Nanobody design against the hydroxyacylglutathione hydrolase GloC

The target was GloC from Candidatus Acetothermia bacterium, possibly a single domain of it: MVFQVLETPGHTPGSVTFKSGGMLFTGDTLFAGSCGRTDFPGGDWRAMLASLKRLYELPGEFKVYPGHEWTTTLGDERRTNCFMRQALDEA

The starting binder was a nanobody of 118 residues: EVQLVESGGGLVQPGGSLRLSCTASGMISKYYSMGWYRQAPGNQRELAATISSYDYTYYADSVKGRFTISRDKNTVYLQMNSLKPEDTAVYYCHLNSPGYSRYNLQYWGQGTQVTVSS

Modelled complex:
């Protein structure tokens, strides 16, 4: 299994998302209906918006495995996640 | 943590209106999304509408044009117009908070029954 590393800062400057086949492991960047906090030291809301936009723009469909328990799909999040919609508008 | 206090459910005739409200209190993030899921008997819980702390909104296709979500500080309102029997469900207030892997990201209200029947 091959993993591609995507830089998705926002929660921390070093936050990444792992991509493998039809799967995304989004850590503390994208959650079902939410996103990672940016109010800890090193967090950056504008970086989070840019990272969410990067994930939005990935071609195709992915099952999303956040660092937290709830799984989702990128298609569902593109359609329903208000933080991803904000990112598309403002990032 | 975060507490959600919701109200506004009830029995209404088809074509009628109801307004749900939900107030969030406690340790509320600057960036959050609040809204309403609904669950009819025998069905999975489905997202009806959400609004973010920056007023970005989402509506399910089944409610677009009939429901309006709005926010005043930490209180979110769902104005439900032109209600149909298909809108009959328990409506749960829901808050999504930005988080990290060891914290709860979601909070739920107790649910309020909305019944649309003649």
């Amino acid at each position: 299994m091959v993993f591609q590393v995507l830089e998705t800062p926002g929660h921390t400057p070093g936050s990444v998302t792992f991509k493998s086949g039809g799967m995304l492991f989004t850590g503390d960047t994208l959650f079902a209906g939410s996103c990672g906090r940016t109010d800890f030291p090193g967090g950056d809301w504008r970086a989070m918006l840019a990272s969410l936009k990067r994930l939005y723009e990935l071609p195709g469909e992915f099952k999303v495995y956040p660092g937290h328990e709830w799984t989702t799909t990128l298609g569902d999040e593109r359609r329903t996640n208000c933080f991803m919609r904000q990112a598309l508008d403002e990032a | 943590e975060v507490q959600l206090v919701e109200s506004g459910g009830g029995l209404v005739q088809p074509g009628g209106s109801l307004r749900l409200s939900c107030t969030a209190s406690g340790m509320i993030s600057k960036y959050y999304s609040m809204g309403w899921y609904r669950q009819a008997p025998g069905n999975q819980r489905e997202l009806a509408a959400t609004i973010s702390s920056y007023d970005y909104t989402y509506y399910a296709d089944s409610v677009k044009g009939r429901f309006t979500i709005s926010r005043d500080k930490n209180t979110v309102y769902l104005q439900m117009n032109s209600l149909k029997p298909e809108d009959t469900a328990v409506y749960y207030c829901h808050l999504n908070s930005p988080g990290y892997s060891r914290y709860n990201l979601q909070y739920w209200g107790q649910g309020t029954q909305v019944t649309v029947s003649s």

The site had a helical part, comprising target Trp45 and a stretch from Arg79 to Glu90, and a loop part that included His11, Asp28, Phe31 to Arg37, Phe40 and His68. The nanobody's CDR2 lay against the helical stretch, while CDR3 ran along the loops. Residues are numbered sequentially along each chain, without an antibody numbering scheme, and every substitution was made in the binder. All structures and effects on binding here are a model's informed guesses, and none was measured.

The first step combined Tyr56 to Lys and Tyr58 to Phe in CDR2 with Asn96 to Tyr in CDR3. Tyr56 had hydrogen-bonded to target Asp89 and Glu90, Tyr58 had rested on Arg79 and Thr80, and Asn96 had bonded to the backbone of Gly33. The combination was computed to be unfavorable, and the starting design remained the current lead. No reliable pose emerged, and with several polar groups changed together, the cause could not be assigned.

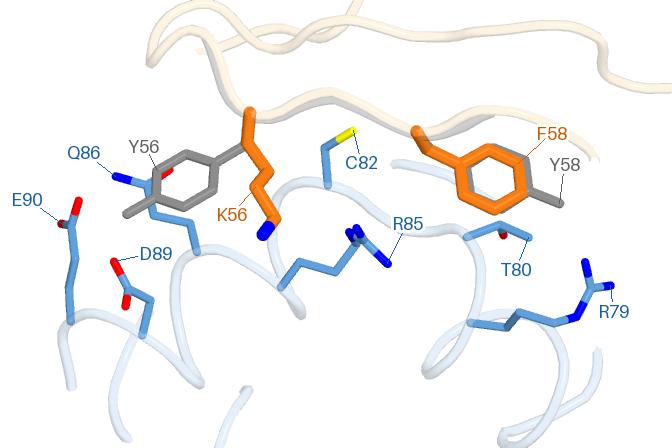
Tyr56 to Lys and Tyr58 to Phe, overlaid on the earlier pose near target Arg79, Thr80, Asp89 and Glu90, with old side chains gray, new ones orange and target residues blue. Only one of the repeated predictions is pictured each time, with dashes for its possible hydrogen bonds; the text counts only contacts that most of the models share.

Next came Tyr54 to Asp, Tyr56 to Leu and Gly99 to Tyr. Both tyrosines had touched target Gln86, and Gly99 had paired its backbone with those of Cys35 and Arg37. This variant underperformed in silico and was dropped. Its placement was uncertain. Leucine cannot replace the hydrogen bonds of Tyr56, although an aspartate near the acidic helix or a ring in place of glycine might also have been responsible.

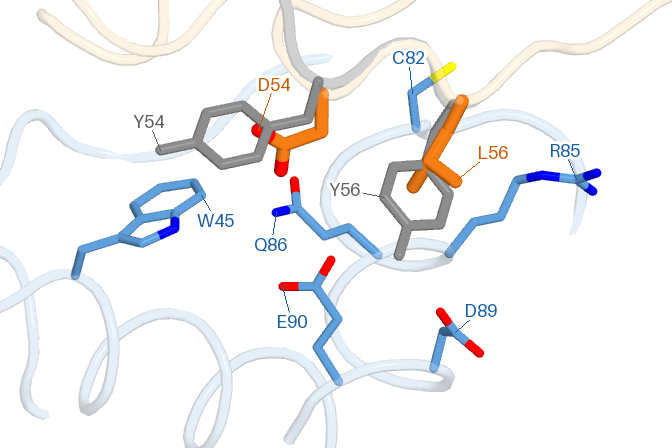
Tyr54 to Asp and Tyr56 to Leu, overlaid on the earlier pose near target Gln86, Asp89 and Glu90.

The third step made Ser33 to Ala in CDR1, Tyr54 to Arg and Pro98 to Val. Ser33 had touched target Phe83, Tyr54 had touched Gln86, and Pro98 had sat against Cys35, Arg37 and Phe83. The result was a better predicted binder and became the current lead. Ala33 and Val98 kept the same partners, while Arg54 retained Gln86 and added a salt bridge to Glu90. Elsewhere, binder Ser101 lost a backbone bond to target Asp28. The charge pair and nonpolar packing around Phe83 were both plausible contributors, but neither was isolated.

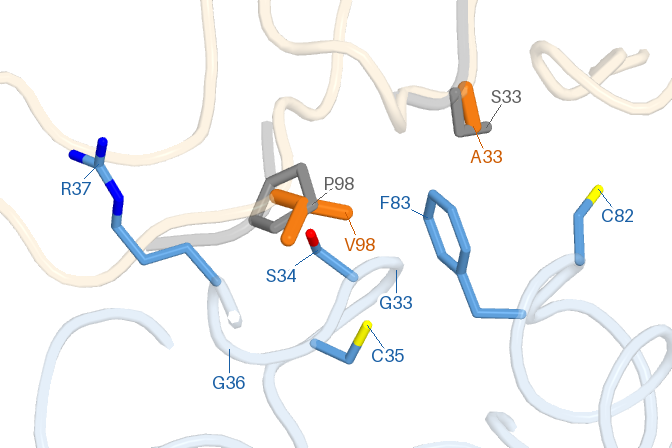
Pro98 to Val and Ser33 to Ala, with target Cys35, Arg37 and Phe83.

Ser52 to Thr then altered a CDR2 residue lying against target Cys82. The substitution was expected to reduce affinity greatly and was discarded. The model could no longer place the binder with confidence. Threonine keeps the hydroxyl but branches close to the backbone, where there may have been little room.

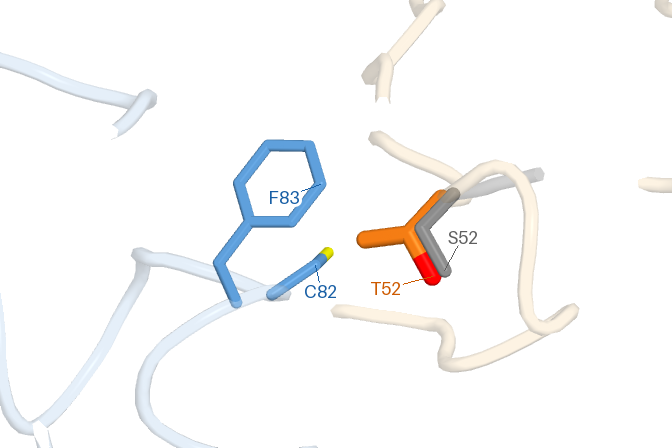
Ser52 to Thr, overlaid on the earlier pose beside target Cys82 and Phe83.

The fifth step joined Tyr56 to Phe, Val98 to Gly and Leu105 to Thr. Tyr56 had bonded to the helix's acidic pair, Val98 had contacted target Cys35, Arg37 and Phe83, and Leu105 had touched Phe31 and Glu69. The set was predicted to be very harmful and was not kept. It gave no dependable pose. Losing the tyrosine hydroxyl, the nonpolar bulk in CDR3, or both could have accounted for this.

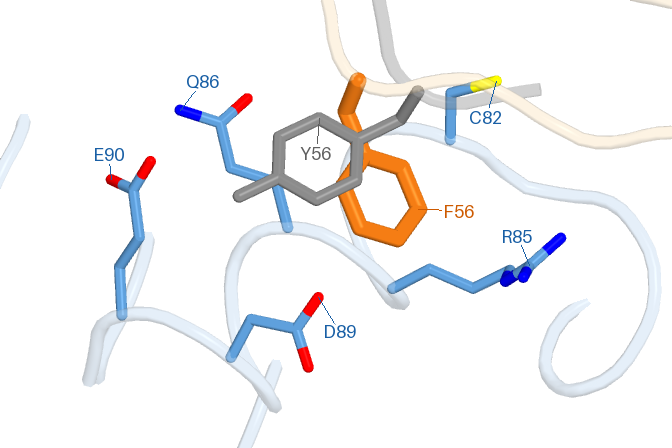
Tyr56 to Phe, with target Arg85, Gln86, Asp89 and Glu90.

Tyr56 to Thr was then tried alone, replacing a residue that lay along target Arg85 and Gln86 and bonded to Asp89 and Glu90. The variant was a far poorer predicted binder, so tyrosine stayed. No convincing complex was modelled. Threonine also has a hydroxyl, but probably cannot carry it far enough to reach the acids, and it offers no ring to pack along the helix.

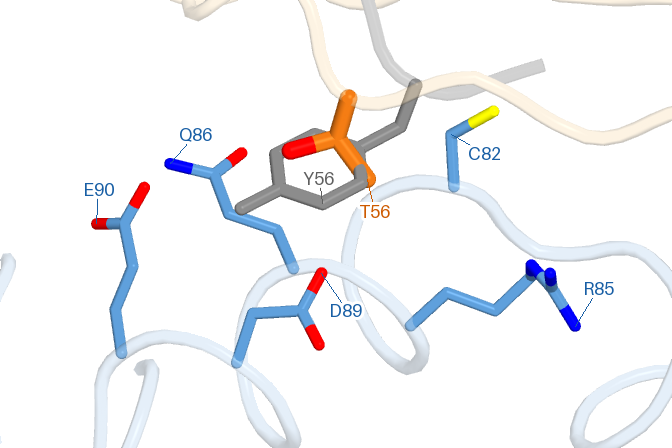
Tyr56 to Thr, with target Gln86, Asp89 and Glu90.

The seventh step, Ser52 to Asn, returned to the residue beside target Cys82. It outperformed the current lead in silico and replaced it. Asn52 hydrogen-bonded to the Cys82 backbone and to Gln86, and packed against Cys82 and Phe83. Its amide apparently reached polar partners that serine had missed, without threonine's branch next to the backbone.

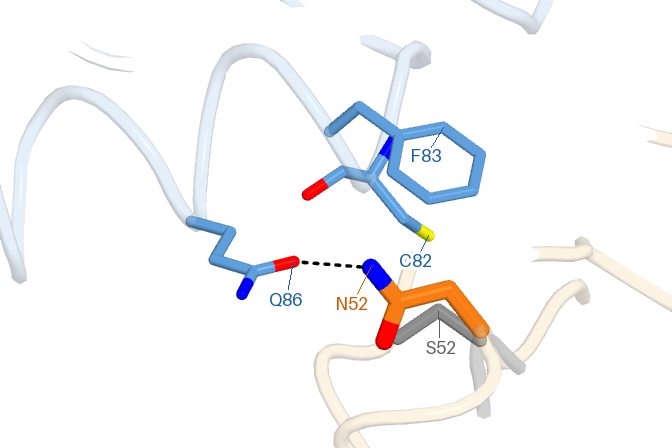
Ser52 to Asn, with target Cys82, Phe83 and Gln86.

Tyr100 to Phe removed the hydroxyl from a CDR3 ring resting on target Arg37. This was predicted to be harmless but offered no gain, and tyrosine was retained. Phe100 only grazed Arg37. The hydroxyl therefore seemed to contribute little in this design.

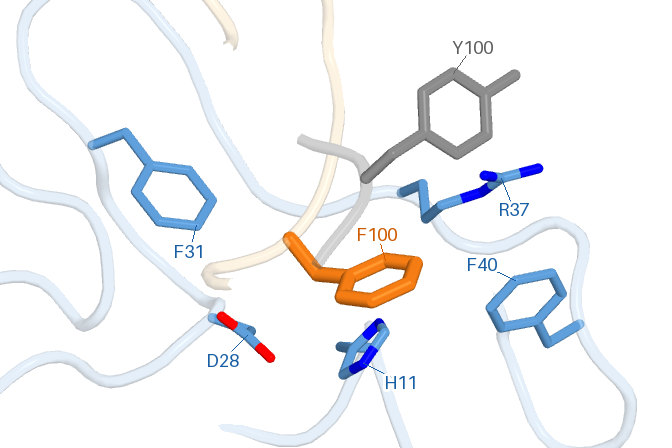
Tyr100 to Phe, with the old binder overlaid on the new pose near target His11, Arg37 and Phe40.

The ninth step brought together Ile51 to Phe, Tyr56 to Pro and Gly99 to Ser. Ile51 had only brushed target Cys82, Tyr56 had held Asp89 and Glu90, and Gly99 had made a backbone bond with Cys35. The trio was computed to be strongly unfavorable and was set aside. The binding arrangement was unresolved. Removing Tyr56 may have sufficed, given the threonine result, so little could be concluded about the other substitutions.

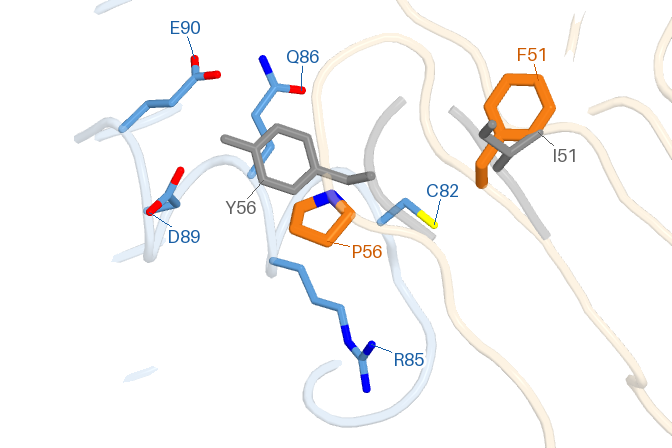
Tyr56 to Pro and Ile51 to Phe, overlaid on the earlier pose near target Cys82, Asp89 and Glu90.

Tyr31 to Lys in CDR1 was next combined with Ser97 to Pro and Ser101 to Gly in CDR3. Tyr31 had leaned on target Trp45 and Phe83, while the serines had made marginal contact with Ser34 and His68, respectively. Together they were expected to enhance affinity, and all were carried forward. Lys31 kept the Trp45 contact, Pro97 made a backbone hydrogen bond to Ser34, and Gly101 lightly touched Phe31. Proline restricts a backbone and glycine permits unusual turns, so CDR3 may have fitted the target loops better, though the credit belonged to the group.

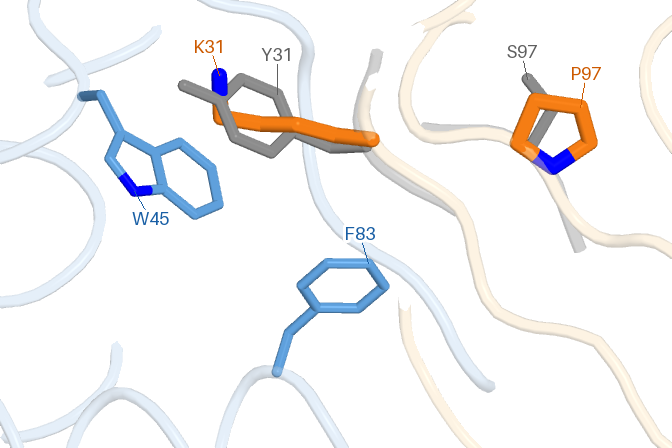
Tyr31 to Lys and Ser97 to Pro, with target Trp45 and Phe83.

The eleventh step was Leu105 to Glu, at a CDR3 position that by then had no consistent contact with the target. The substitution was predicted to be helpful, giving a new current lead. Glu105 made no steady contact either, although binder Tyr100 now packed against target Asp28. The effect may have been indirect, since the residue's own contacts did not explain it.

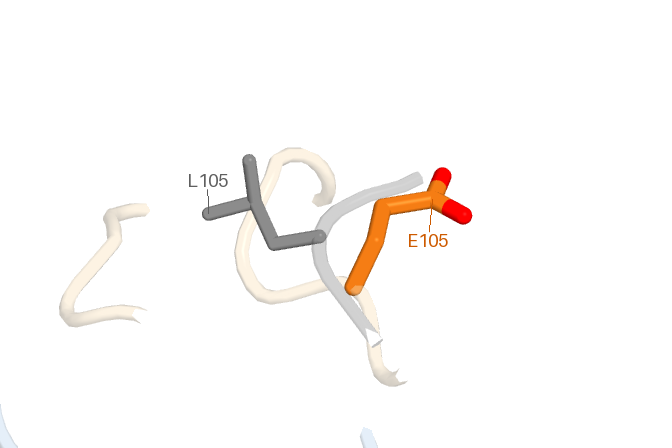
Leu105 to Glu, with no target residue close enough to be drawn.

Ser53 to Glu, Thr57 to Leu and Tyr100 to Ser followed. Ser53 had lacked a regular partner, Thr57 had skimmed target Cys82 and Arg85, and Tyr100 had lain against His11, Asp28, Arg37 and Phe40. The variant underperformed badly in silico and was rejected. It had no trustworthy pose. Since phenylalanine had been tolerated at position 100, loss of the ring was a reasonable suspect, but the CDR2 substitutions could not be excluded.

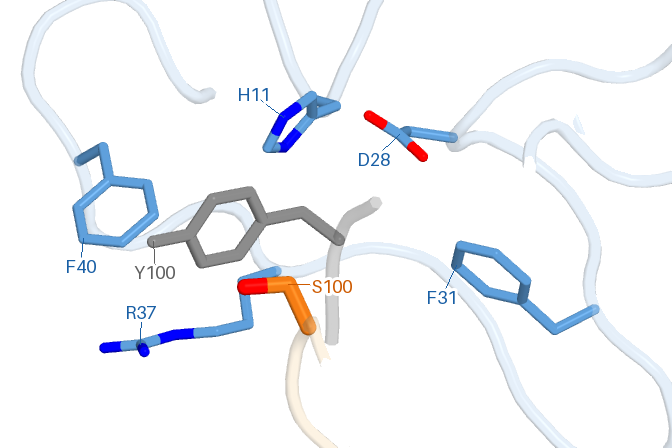
Tyr100 to Ser, with target His11, Asp28, Arg37 and Phe40.

The thirteenth step comprised Tyr56 to Met, Pro97 to Trp and Asn104 to Thr. The old residues had engaged the target's acidic pair, Ser34 and Phe31, respectively. Predicted affinity fell sharply, leaving the current lead in place. The model found no secure placement. Methionine is a poor substitute for a hydrogen bond donor, and tryptophan may also have disrupted the CDR3 backbone.

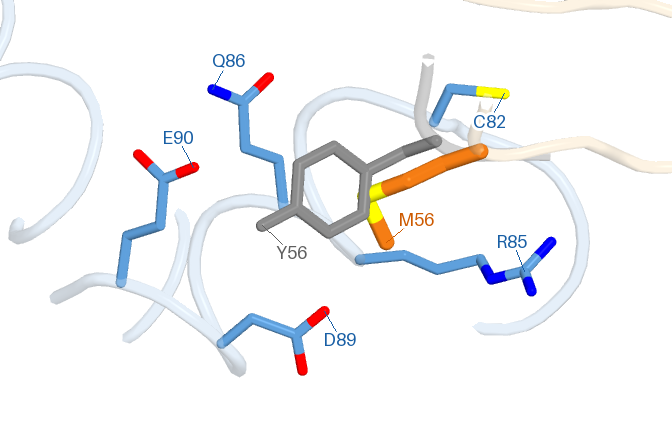
Tyr56 to Met, with target Gln86, Asp89 and Glu90.

Arg102 to Lys changed a CDR3 residue that packed against target His68. It yielded a poorer predicted binder and was not adopted. Lys102 made no lasting contact, and binder Tyr103 touched His68 instead. Binder Tyr100 also lost target Phe40, and Gly101 lost its backbone bond to Asp28. Positive charge alone was apparently insufficient to hold this part of the loop.

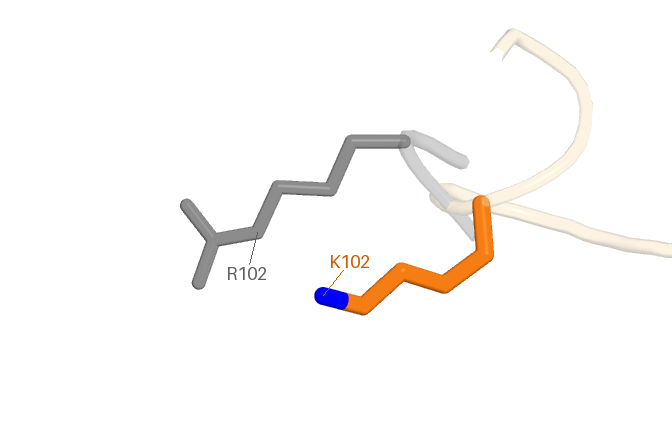
Arg102 to Lys, with the old binder overlaid on the new pose and no target residue close enough to be drawn.

Arg102 to Phe placed an aromatic ring at the same contact with target His68. The substitution was computed to be unfavorable, and arginine remained. Phe102 scarcely reached the histidine. Taken with the lysine result, this suggested that the position benefited from arginine's combination of length and a flat, charged end.

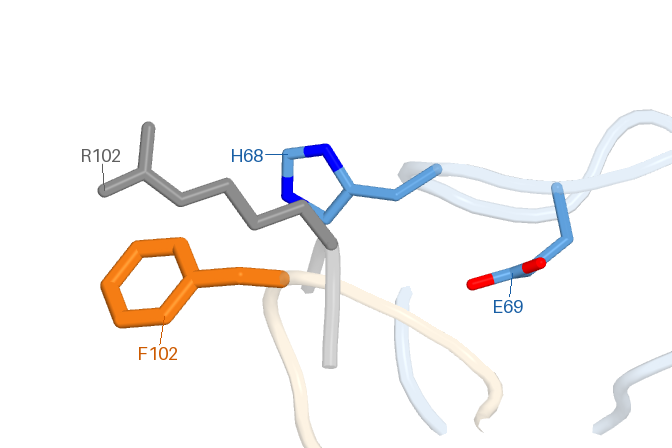
Arg102 to Phe, with target His68 and Glu69.

In the sixteenth step, Asn52 to Leu replaced the amide that bonded to target Gln86 and the Cys82 backbone. This was predicted to be severely harmful, and asparagine was kept. No pose could be trusted. Leucine resembles asparagine in shape but its side chain cannot hydrogen-bond, which suggested that polarity mattered here as well as fit.

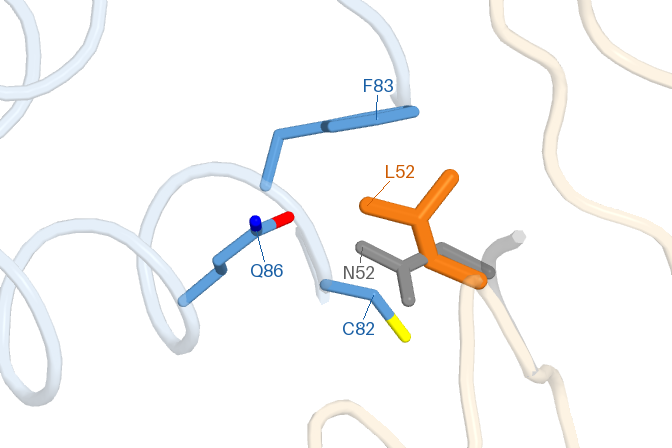
Asn52 to Leu, overlaid on the earlier pose near target Cys82, Phe83 and Gln86.

Tyr56 to Leu was then tried with Tyr58 to Lys and Val98 to Asp. Tyr56 had bonded to target Asp89 and Glu90, Tyr58 had covered Arg79 and Thr80, and Val98 had packed against Cys35, Arg37 and Phe83. The combination was expected to reduce affinity substantially and was abandoned. Its position on the target was unclear. Besides removing Tyr56, it put a positive charge near Arg79 and a carboxylate near Phe83, either of which might have been costly.

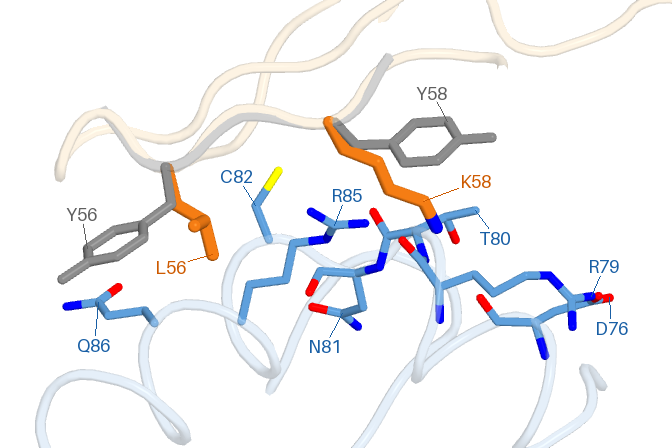
Tyr56 to Leu and Tyr58 to Lys, overlaid on the earlier pose near target Arg79, Thr80 and Gln86.

Tyr56 to Trp put a larger ring at the position that touched target Gln86 and bonded to Asp89 and Glu90. The variant was a much poorer predicted binder and was not retained. Trp56 packed against Arg85, Gln86 and Asp89, but the hydrogen bonds to the acids were gone. Binder Tyr100 and Gly101 also lost contact with target Asp28. Aromatic packing apparently could not make up for a well-placed hydroxyl.

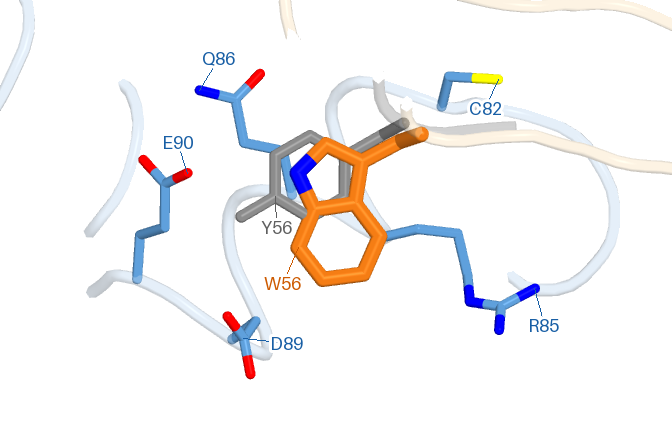
Tyr56 to Trp, with target Arg85, Gln86, Asp89 and Glu90.

The best design overall came from the eleventh step and carried Lys31, Ala33, Asn52, Arg54, Pro97, Val98, Gly101 and Glu105. It far outperformed the start in silico, with a confidently modelled interface: EVQLVESGGGLVQPGGSLRLSCTASGMISKKYAMGWYRQAPGNQRELAATINSRDYTYYADSVKGRFTISRDKNTVYLQMNSLKPEDTAVYYCHLNPVGYGRYNEQYWGQGTQVTVSS

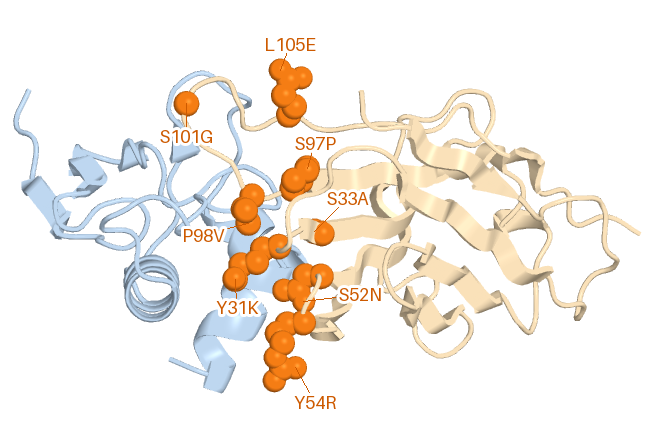
The whole final complex, with the target pale blue, the binder pale orange and side chains that differ from the start shown as orange spheres.

Against the target's helix, the predictions favor precisely placed polar groups. Binder position 56 calls for tyrosine, whose ring lies on Gln86 while its hydroxyl reaches Asp89 and Glu90. Every variant lacking it fared worse, although only threonine and tryptophan were tested alone. Position 52 prefers asparagine, bonding to Gln86 and the Cys82 backbone. Arg54 paired with Glu90 and Tyr58 over Arg79 and Thr80 complete this face, with less direct evidence for each.

Against the target's loops, the predictions favor a CDR3 that hydrogen-bonds through its backbone, from Pro97 to Gly101, to Ser34, Cys35, Arg37 and Asp28. The best design also keeps a small nonpolar residue at 98 beside target Phe83, an aromatic ring at 100, arginine at 102 against His68, and glutamate at 105, whose benefit remains unexplained. The clearest things to avoid are replacing Tyr56, putting threonine or leucine at 52, and exchanging Arg102 for lysine or phenylalanine.